# Minibinder substitutions against a Thiodiazotropha STAS/SEC14 protein

The target is a STAS/SEC14 domain-containing protein from Thiodiazotropha.

Target sequence: MKYEESVDDSRGIIFVKTTGPLLRDELGPAAAATRAKAKELNYVLLFDFSESDNYLSLVDAVNWFKDYYDPVDTSLKHIRSAHLVGEQTEDFFQFVETAWLNRGGYVKVFRDEQSALEWLLGKP

Starting binder sequence: MSEEEKKYIRRIKKLKVDIKELKELMKENPDDPEFREELQEIIDFAKRKAEEYERKLKEVRKKQ

In silico complex, binder last:
Amino acid sequence: MKYEESVDDSRGIIFVKTTGPLLRDELGPAAAATRAKAKELNYVLLFDFSESDNYLSLVDAVNWFKDYYDPVDTSLKHIRSAHLVGEQTEDFFQFVETAWLNRGGYVKVFRDEQSALEWLLGKP
Amino acid sequence: MSEEEKKYIRRIKKLKVDIKELKELMKENPDDPEFREELQEIIDFAKRKAEEYERKLKEVRKKQ
């Protein structure tokens, strides 16, 4: 898995792009660290998973919330994050979207980068 | 066997493994009713997706 992070201070966005297989032991800690950084900066997040293959199970996703989200301050749920998906990642991240919404989080799946950016930057 | 047919077969198999693993996780957490309810909702989601792919697989096979 390749995990490339960049910060756009002018718009207040952290971009993440992954390529290759999404693996529990690599993605879980990296995404948690990026979300913690976004909280500290009060930035929004765009995760681009559109060029990755999903090797994560639904149990992996559930355990991620128990390990990294549920024990942290619930204020993390107010940080908007968009998940840009492709054919190989869409089903998994649609589930993740539901799991975030059940926790009151602001996470949404997109197939289109422009739509994701419009949502992140506050236009309805 | 077509690539589209192989795709749906793989997705169905993965979802069935997911359901099995979720049921095992539920058994490991007998004293957490809120978590067990969430796990059941996830199992139900995975079942609906598997049924969707089974229907699509039947359509692909009819076109052959």
């Amino acid at each position: 898995m390749k995990y490339e992070e960049s910060v756009d201070d002018s718009r207040g966005i952290i971009f993440v792009k992954t390529t290759g297989p999404l693996l529990r032991d690599e993605l879980g800690p990296a995404a948690a660290a990026t979300r913690a950084k976004a909280k500290e900066l009060n930035y929004v997040l765009l995760f681009d998973f559109s060029e990755s293959d999903n090797y994560l199970s639904l149990v992996d996703a559930v355990n991620w919330f128990k390990d990294y989200y549920d024990p942290v301050d619930t204020s993390l749920k107010h940080i908007r994050s968009a998940h840009l998906v492709g054919e190989q990642t869409e089903d998994f991240f649609q589930f993740v979207e539901t799991a975030w919404l059940n926790r009151g989080g602001y996470v949404k799946v997109f197939r289109d980068e422009q739509s994701a950016l419009e949502w992140l930057l506050g236009k309805p | 066997m077509s690539e589209e047919e192989k795709k749906y077969i793989r997705r169905i198999k993965k979802l069935k493994v997911d359901i099995k693993e979720l049921k095992e996780l539920m058994k490991e957490n007998p004293d957490d009713p809120e978590f067990r309810e969430e796990l059941q909702e996830i199992i139900d989601f995975a079942k609906r997706k598997a049924e969707e792919y089974e229907r699509k697989l039947k359509e692909v096979r009819k076109k052959q």

All structures here are computed models, and the binding outcomes drawn from them are predictions, not measurements.

## Design 1

Q: With the starting binder as the reference, what does L25F do in its first helix?

A: Predicted binding is reduced. Binder Leu25 rests against target Val59, while phenylalanine also reaches Val62 and Asn63. The extra contact brings no benefit, perhaps because a rigid ring fits here less comfortably than leucine.

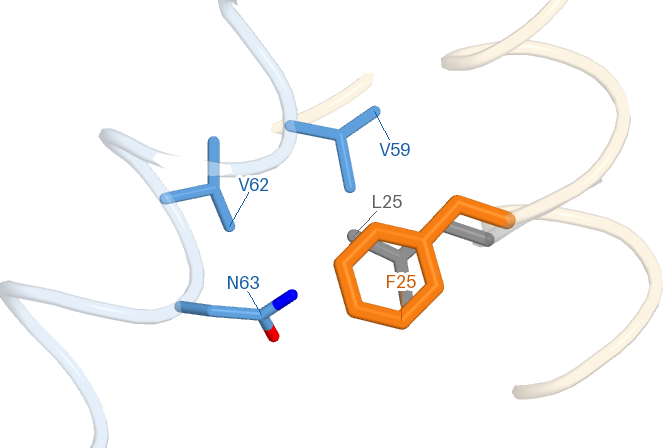
L25F near target Val59, Val62 and Asn63, with the old side chain in gray, the new one in orange and target residues in blue. Throughout, dashed lines are the polar contacts of just the one model drawn; some don't hold up in repeat predictions, and the text doesn't count them.

## Design 2

Q: How does F45W, in the binder's second helix, compare with the reference?

A: The modelled interface improves. Binder Phe45 lies against target Phe95, and tryptophan keeps that contact while adding Leu58. Its larger ring system probably covers this hydrophobic patch more fully. The gain comes despite the loss of a salt bridge between binder Arg11 and target Glu87. F45W is carried forward into the new reference.

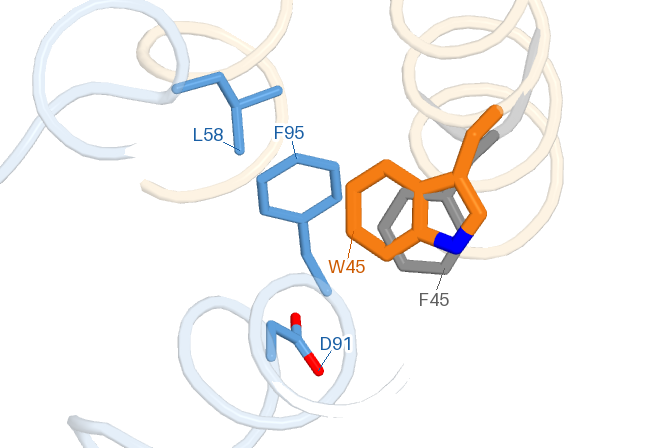
F45W beside target Leu58, Asp91 and Phe95.

## Design 3

Q: What happens when K14A in the first helix is combined with A46Q in the second?

A: The calculation strongly disfavors the pair and cannot place the binder reliably. In the reference, binder Lys14 hydrogen-bonds to the backbone of target Leu56, and Ala46 grazes target Leu58. Alanine has no side-chain donor to replace lysine's, and glutamine may be too bulky for position 46. Either could be responsible.

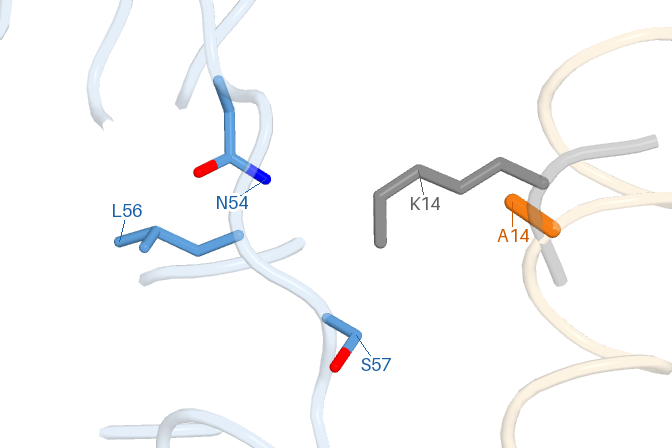
K14A with target Asn54, Leu56 and Ser57.

## Design 4

Q: What is the effect of a tyrosine in each helix, L22Y and K49Y?

A: Predicted affinity decreases sharply, and no dependable binding arrangement emerges. Binder Leu22 had nestled against target Leu58 and Val59, while Lys49 lay against target Asp91 in a salt bridge. The substitutions put a bulky, polar-tipped ring at the hydrophobic site and remove the charge from the ionic one. Their effects cannot be separated.

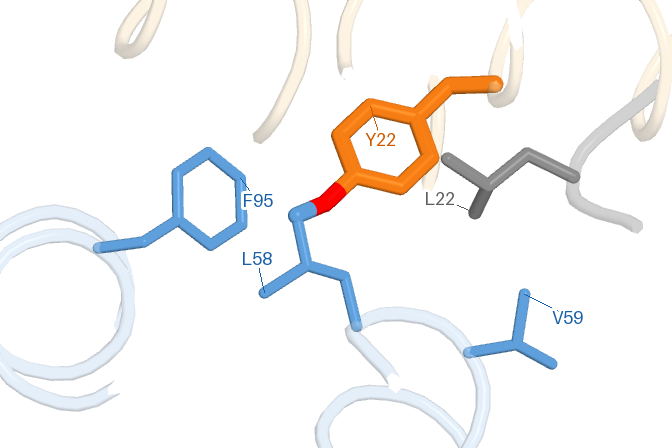
L22Y with target Leu58, Val59 and Phe95.

## Design 5

Q: How do the neighboring first-helix substitutions E21I and L22R fare?

A: This is a much poorer predicted binder, and its position on the target is uncertain. Binder Glu21 only brushed target Ser57 and Val59, whereas Leu22 sat against Leu58 and Val59. Bringing arginine's charge to those nonpolar side chains is the likelier problem, although E21I may contribute.

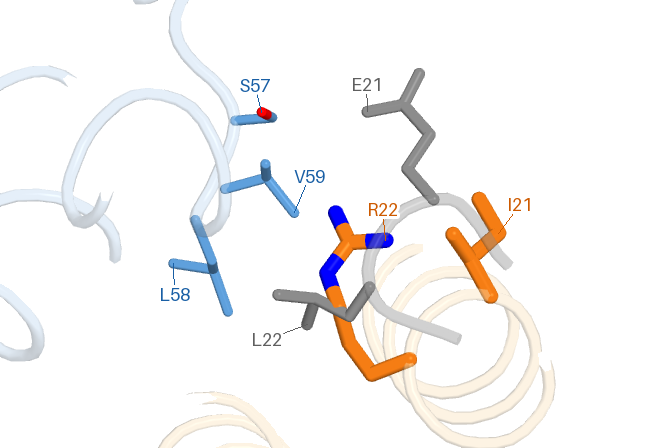
L22R and E21I near target Ser57, Leu58 and Val59.

## Design 6

Q: What does A46V do by itself in the second helix?

A: The modelled interface deteriorates greatly. Valine, like alanine, only skims target Leu58, but binder Ile42 and Trp45 both lose their contact with that leucine. Binder Arg11 also loses a hydrogen bond to the backbone of target Glu87, while binder Leu25 gains contact with target Val62. The branched side chain may displace the helix, suggesting that position 46 has little spare room.

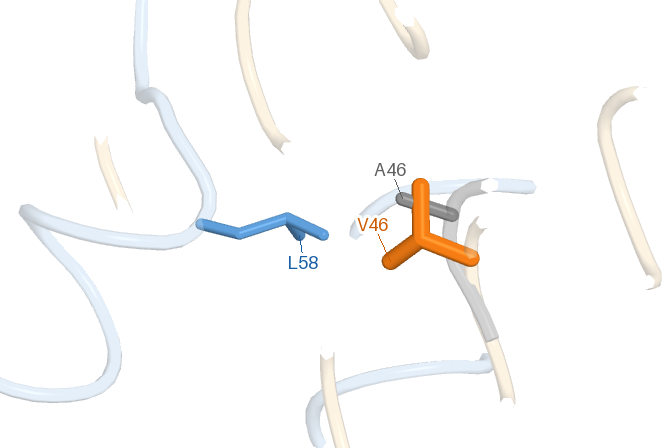
A46V beside target Leu58.

## Design 7

Q: What follows from making F35Y and I42T together in the second helix?

A: Predicted affinity increases greatly. Binder Tyr35 keeps phenylalanine's contacts with target Val62 and Lys66 and adds a hydrogen bond to Asn63, something its hydroxyl makes possible. Binder Thr42 retains isoleucine's contacts with target Leu58 and Phe95 and also meets Val62.

Elsewhere, binder Arg11 regains its salt bridge to target Glu87, binder Asp32 pairs with target Lys66, and binder Trp45 reaches target Gln94. Binder Leu39 eases away from target Val62. The new hydrogen bond and a smaller residue at 42 may let the helix settle better, but neither substitution can be credited alone. Both join F45W in the reference.

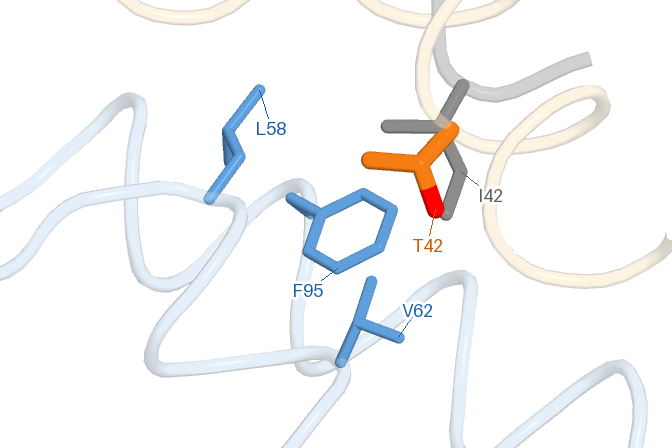
I42T among target Leu58, Val62 and Phe95.

## Design 8

Q: How does the binder respond to K7L in the first helix with W45Y in the second?

A: The result is a poorer predicted binder. Binder Leu7 touches target Glu87 but cannot form lysine's salt bridge, and binder Arg11 loses its own bridge to Glu87 while gaining contact with target Asp91. Binder Tyr45 keeps target Phe95 and Thr98 and hydrogen-bonds to the Phe95 backbone, but gives up Leu58 and Gln94. Lost charge pairing or reduced ring coverage could explain the decline.

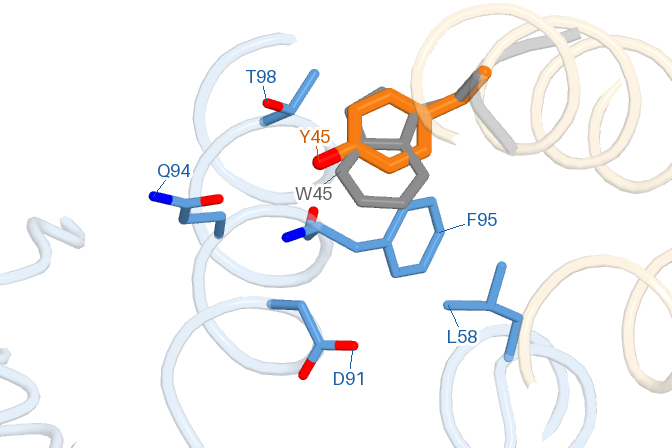
W45Y with target Leu58, Asp91, Gln94, Phe95 and Thr98.

## Design 9

Q: What does K16Q do in the first helix?

A: Predicted binding is essentially unchanged. Neither lysine nor glutamine at binder position 16 engages the target consistently, so this charge appears dispensable. The reference keeps Lys16.

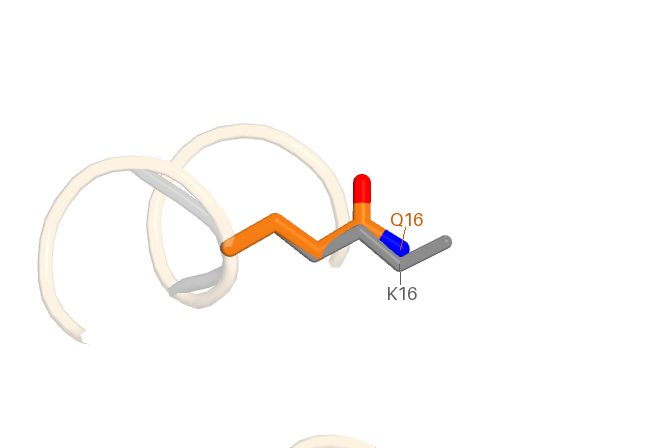
K16Q, with no target residue near enough to draw.

## Design 10

Q: How does E41S in the second helix compare with the reference?

A: The calculation rates the two about equally. Binder position 41 makes no lasting contact with the target as either glutamate or serine. Binder Glu38 picks up a contact with target Val62, to no evident benefit, and the substitution is not kept.

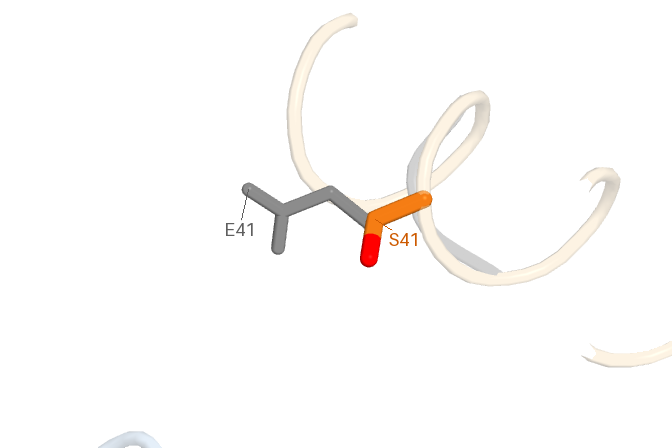
E41S, with no target residue within drawing range.

## Design 11

Q: What happens when W45Y is paired with E37K, also in the second helix?

A: Predicted affinity stays about level, so the reference stands. Binder position 37 stays clear of the target with either charge. Binder Tyr45 again trades target Leu58 and Gln94 for a hydrogen bond to the Phe95 backbone, and binder Arg11 again touches target Asp91. Tyrosine thus seems a workable replacement for tryptophan. That points toward K7L as the cost in design 8, assuming E37K is itself neutral.

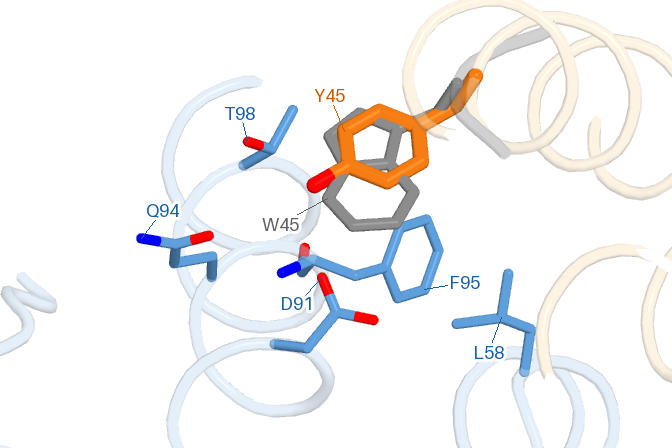
W45Y near target Leu58, Asp91, Gln94, Phe95 and Thr98.

## Design 12

Q: What is the outcome of W45Y with Y53N, farther along the same helix?

A: Predicted binding is greatly reduced. Binder Tyr53 lay against target Asp91, and the shorter asparagine no longer holds that contact. Binder Tyr45 now touches target Leu58 and Phe95 without the backbone hydrogen bond. Binder Lys49 loses its hydrogen bond to target Gln94, though binder Arg11 gains a salt bridge to target Asp91. Since W45Y is tolerated in design 11, losing the ring at 53 is the more probable cause.

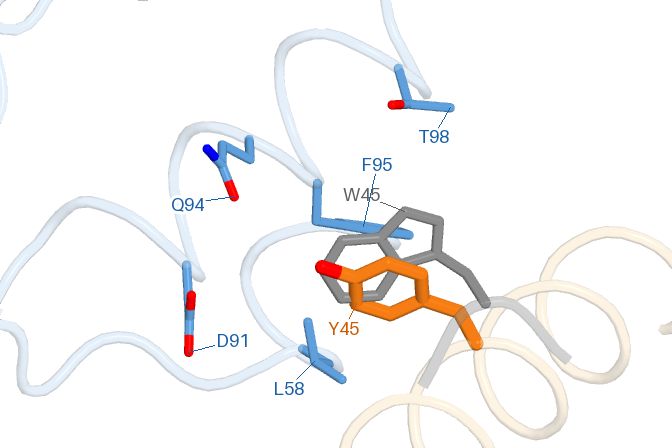
W45Y alongside target Leu58, Asp91, Gln94, Phe95 and Thr98.

## Design 13

Q: How do L22F in the first helix and W45L in the second perform together?

A: The modelled interface deteriorates severely. Binder Phe22 adds target Val62 to its contacts with Leu58 and Val59, while binder Leu45 keeps target Phe95 and Thr98 but loses Leu58 and Gln94. Binder Asp18 loses its hydrogen bond to the target Leu58 backbone, binder Asp32 parts from target Lys66, and binder Arg11 switches its salt bridge from target Glu87 to Asp91. Added bulk at 22, reduced coverage at 45, or both may unsettle the fit.

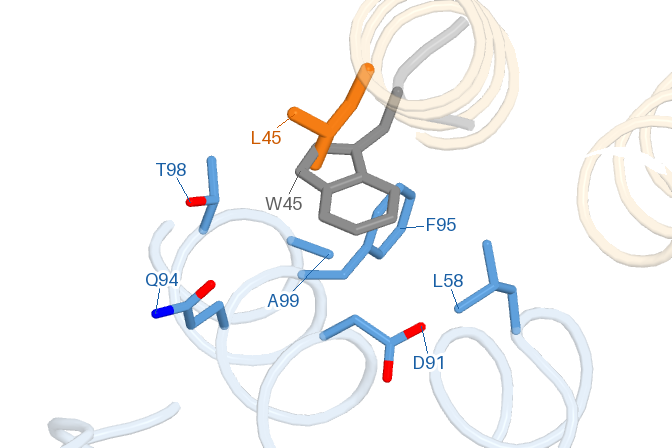
W45L with target Leu58, Asp91, Gln94, Phe95, Thr98 and Ala99.

## Design 14

Q: What happens when L22F is combined with L39I in the second helix?

A: This design is heavily disfavored by the calculation. Binder Phe22 again extends to target Val62, Ile39 loses leucine's faint contact with that valine, and binder Trp45 slips off target Gln94. Every design replacing Leu22 has fared much worse, suggesting that leucine's size and nonpolar character suit the site, although each carries a second substitution.

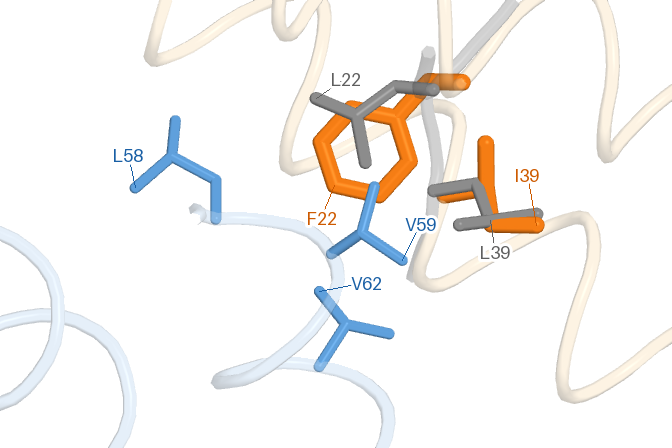
L22F and L39I near target Leu58, Val59 and Val62.

## Design 15

Q: What does W45I do alone in the second helix?

A: Predicted affinity decreases. Binder Ile45 touches target Phe95, Thr98 and Ala99 but misses Leu58 and Gln94. Binder Arg11 loses its salt bridge and backbone hydrogen bond to target Glu87, and binder Asp32 loses its bridge to target Lys66. Fresh contacts from binder Arg11 and Glu38 to target Asp91 and Arg103, respectively, do not compensate. A compact aliphatic side chain apparently cannot replace the broad ring.

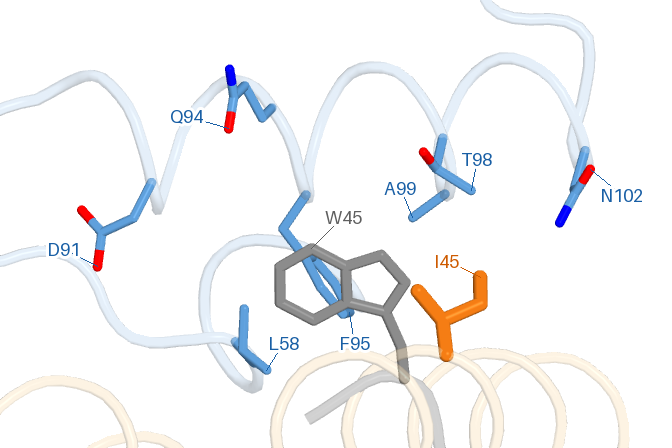
W45I with target Leu58, Asp91, Gln94, Phe95, Thr98, Ala99 and Asn102.

## Design 16

Q: How do the second-helix substitutions T42V and E51K fare?

A: Predicted binding falls steeply. Binder Val42 meets target Leu58, Val62 and Phe95 just as threonine does, and position 51 has no persistent target contact before or after. Elsewhere, binder Asp32 and Trp45 lose target Lys66 and Gln94, respectively. The contacts do not explain so large a drop, which could stem from the missing hydroxyl or the reversed charge.

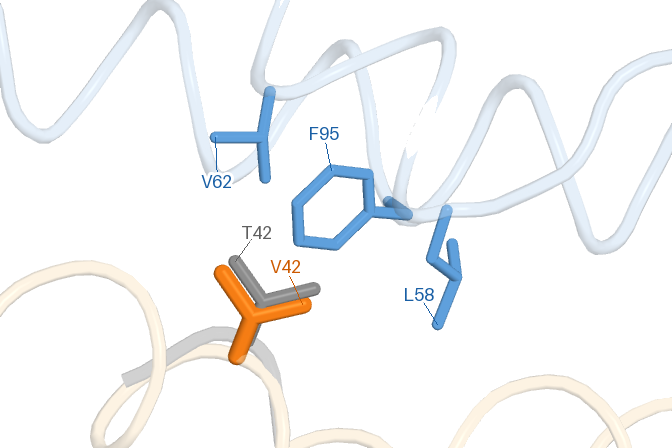
T42V among target Leu58, Val62 and Phe95.

## What this target wants from a binder

Design 7, carrying F35Y, I42T and F45W, is the best overall. It is a far better predicted binder than the starting sequence, and its interface is modelled with confidence.

Final binder sequence: MSEEEKKYIRRIKKLKVDIKELKELMKENPDDPEYREELQETIDWAKRKAEEYERKLKEVRKKQ

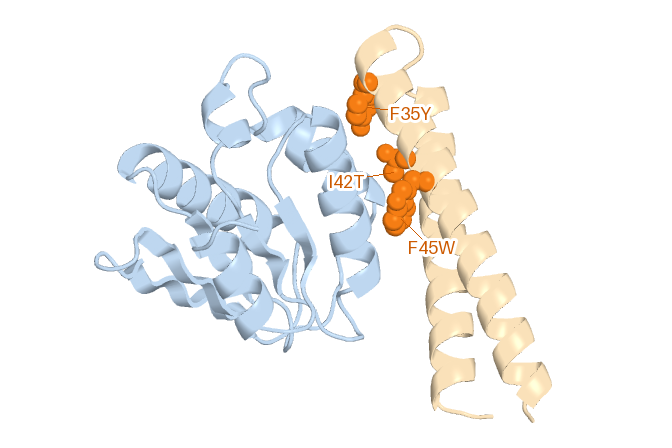
The whole final complex, with the target in pale blue, the binder in pale orange and side chains that differ from the start as orange spheres.

The predictions favor closely fitted cover for the target's hydrophobic patch of Leu58, Val59, Val62 and Phe95. On the binder, that means leucines at 22 and 25, a small alanine at 46, and a broad aromatic at 45, where tryptophan beats phenylalanine and isoleucine, and tyrosine appears tolerable. Tyr35 and Thr42 are favored as a pair, with the tyrosine hydrogen-bonding to target Asn63.

Around this patch, the preferred model matches charges: binder Lys7 and Arg11 meet target Glu87, with Arg11 also reaching Glu90, while binder Asp32 and Glu38 meet target Lys66 and Arg103. Binder Lys14 and Asp18 hydrogen-bond to the target backbone at Leu56 and Leu58. Binder Lys49 hydrogen-bonds to target Gln94, and the ring of binder Tyr53 rests on target Asp91. Binder positions 16, 41 and probably 37 tolerate the polar changes tried.

The calculations advise against added bulk at binder positions 25 and 46 and an aliphatic residue at 45. Less certainly, because the evidence comes from paired substitutions, they discourage replacing binder Lys7, Lys14, Leu22, Thr42, Lys49 or Tyr53.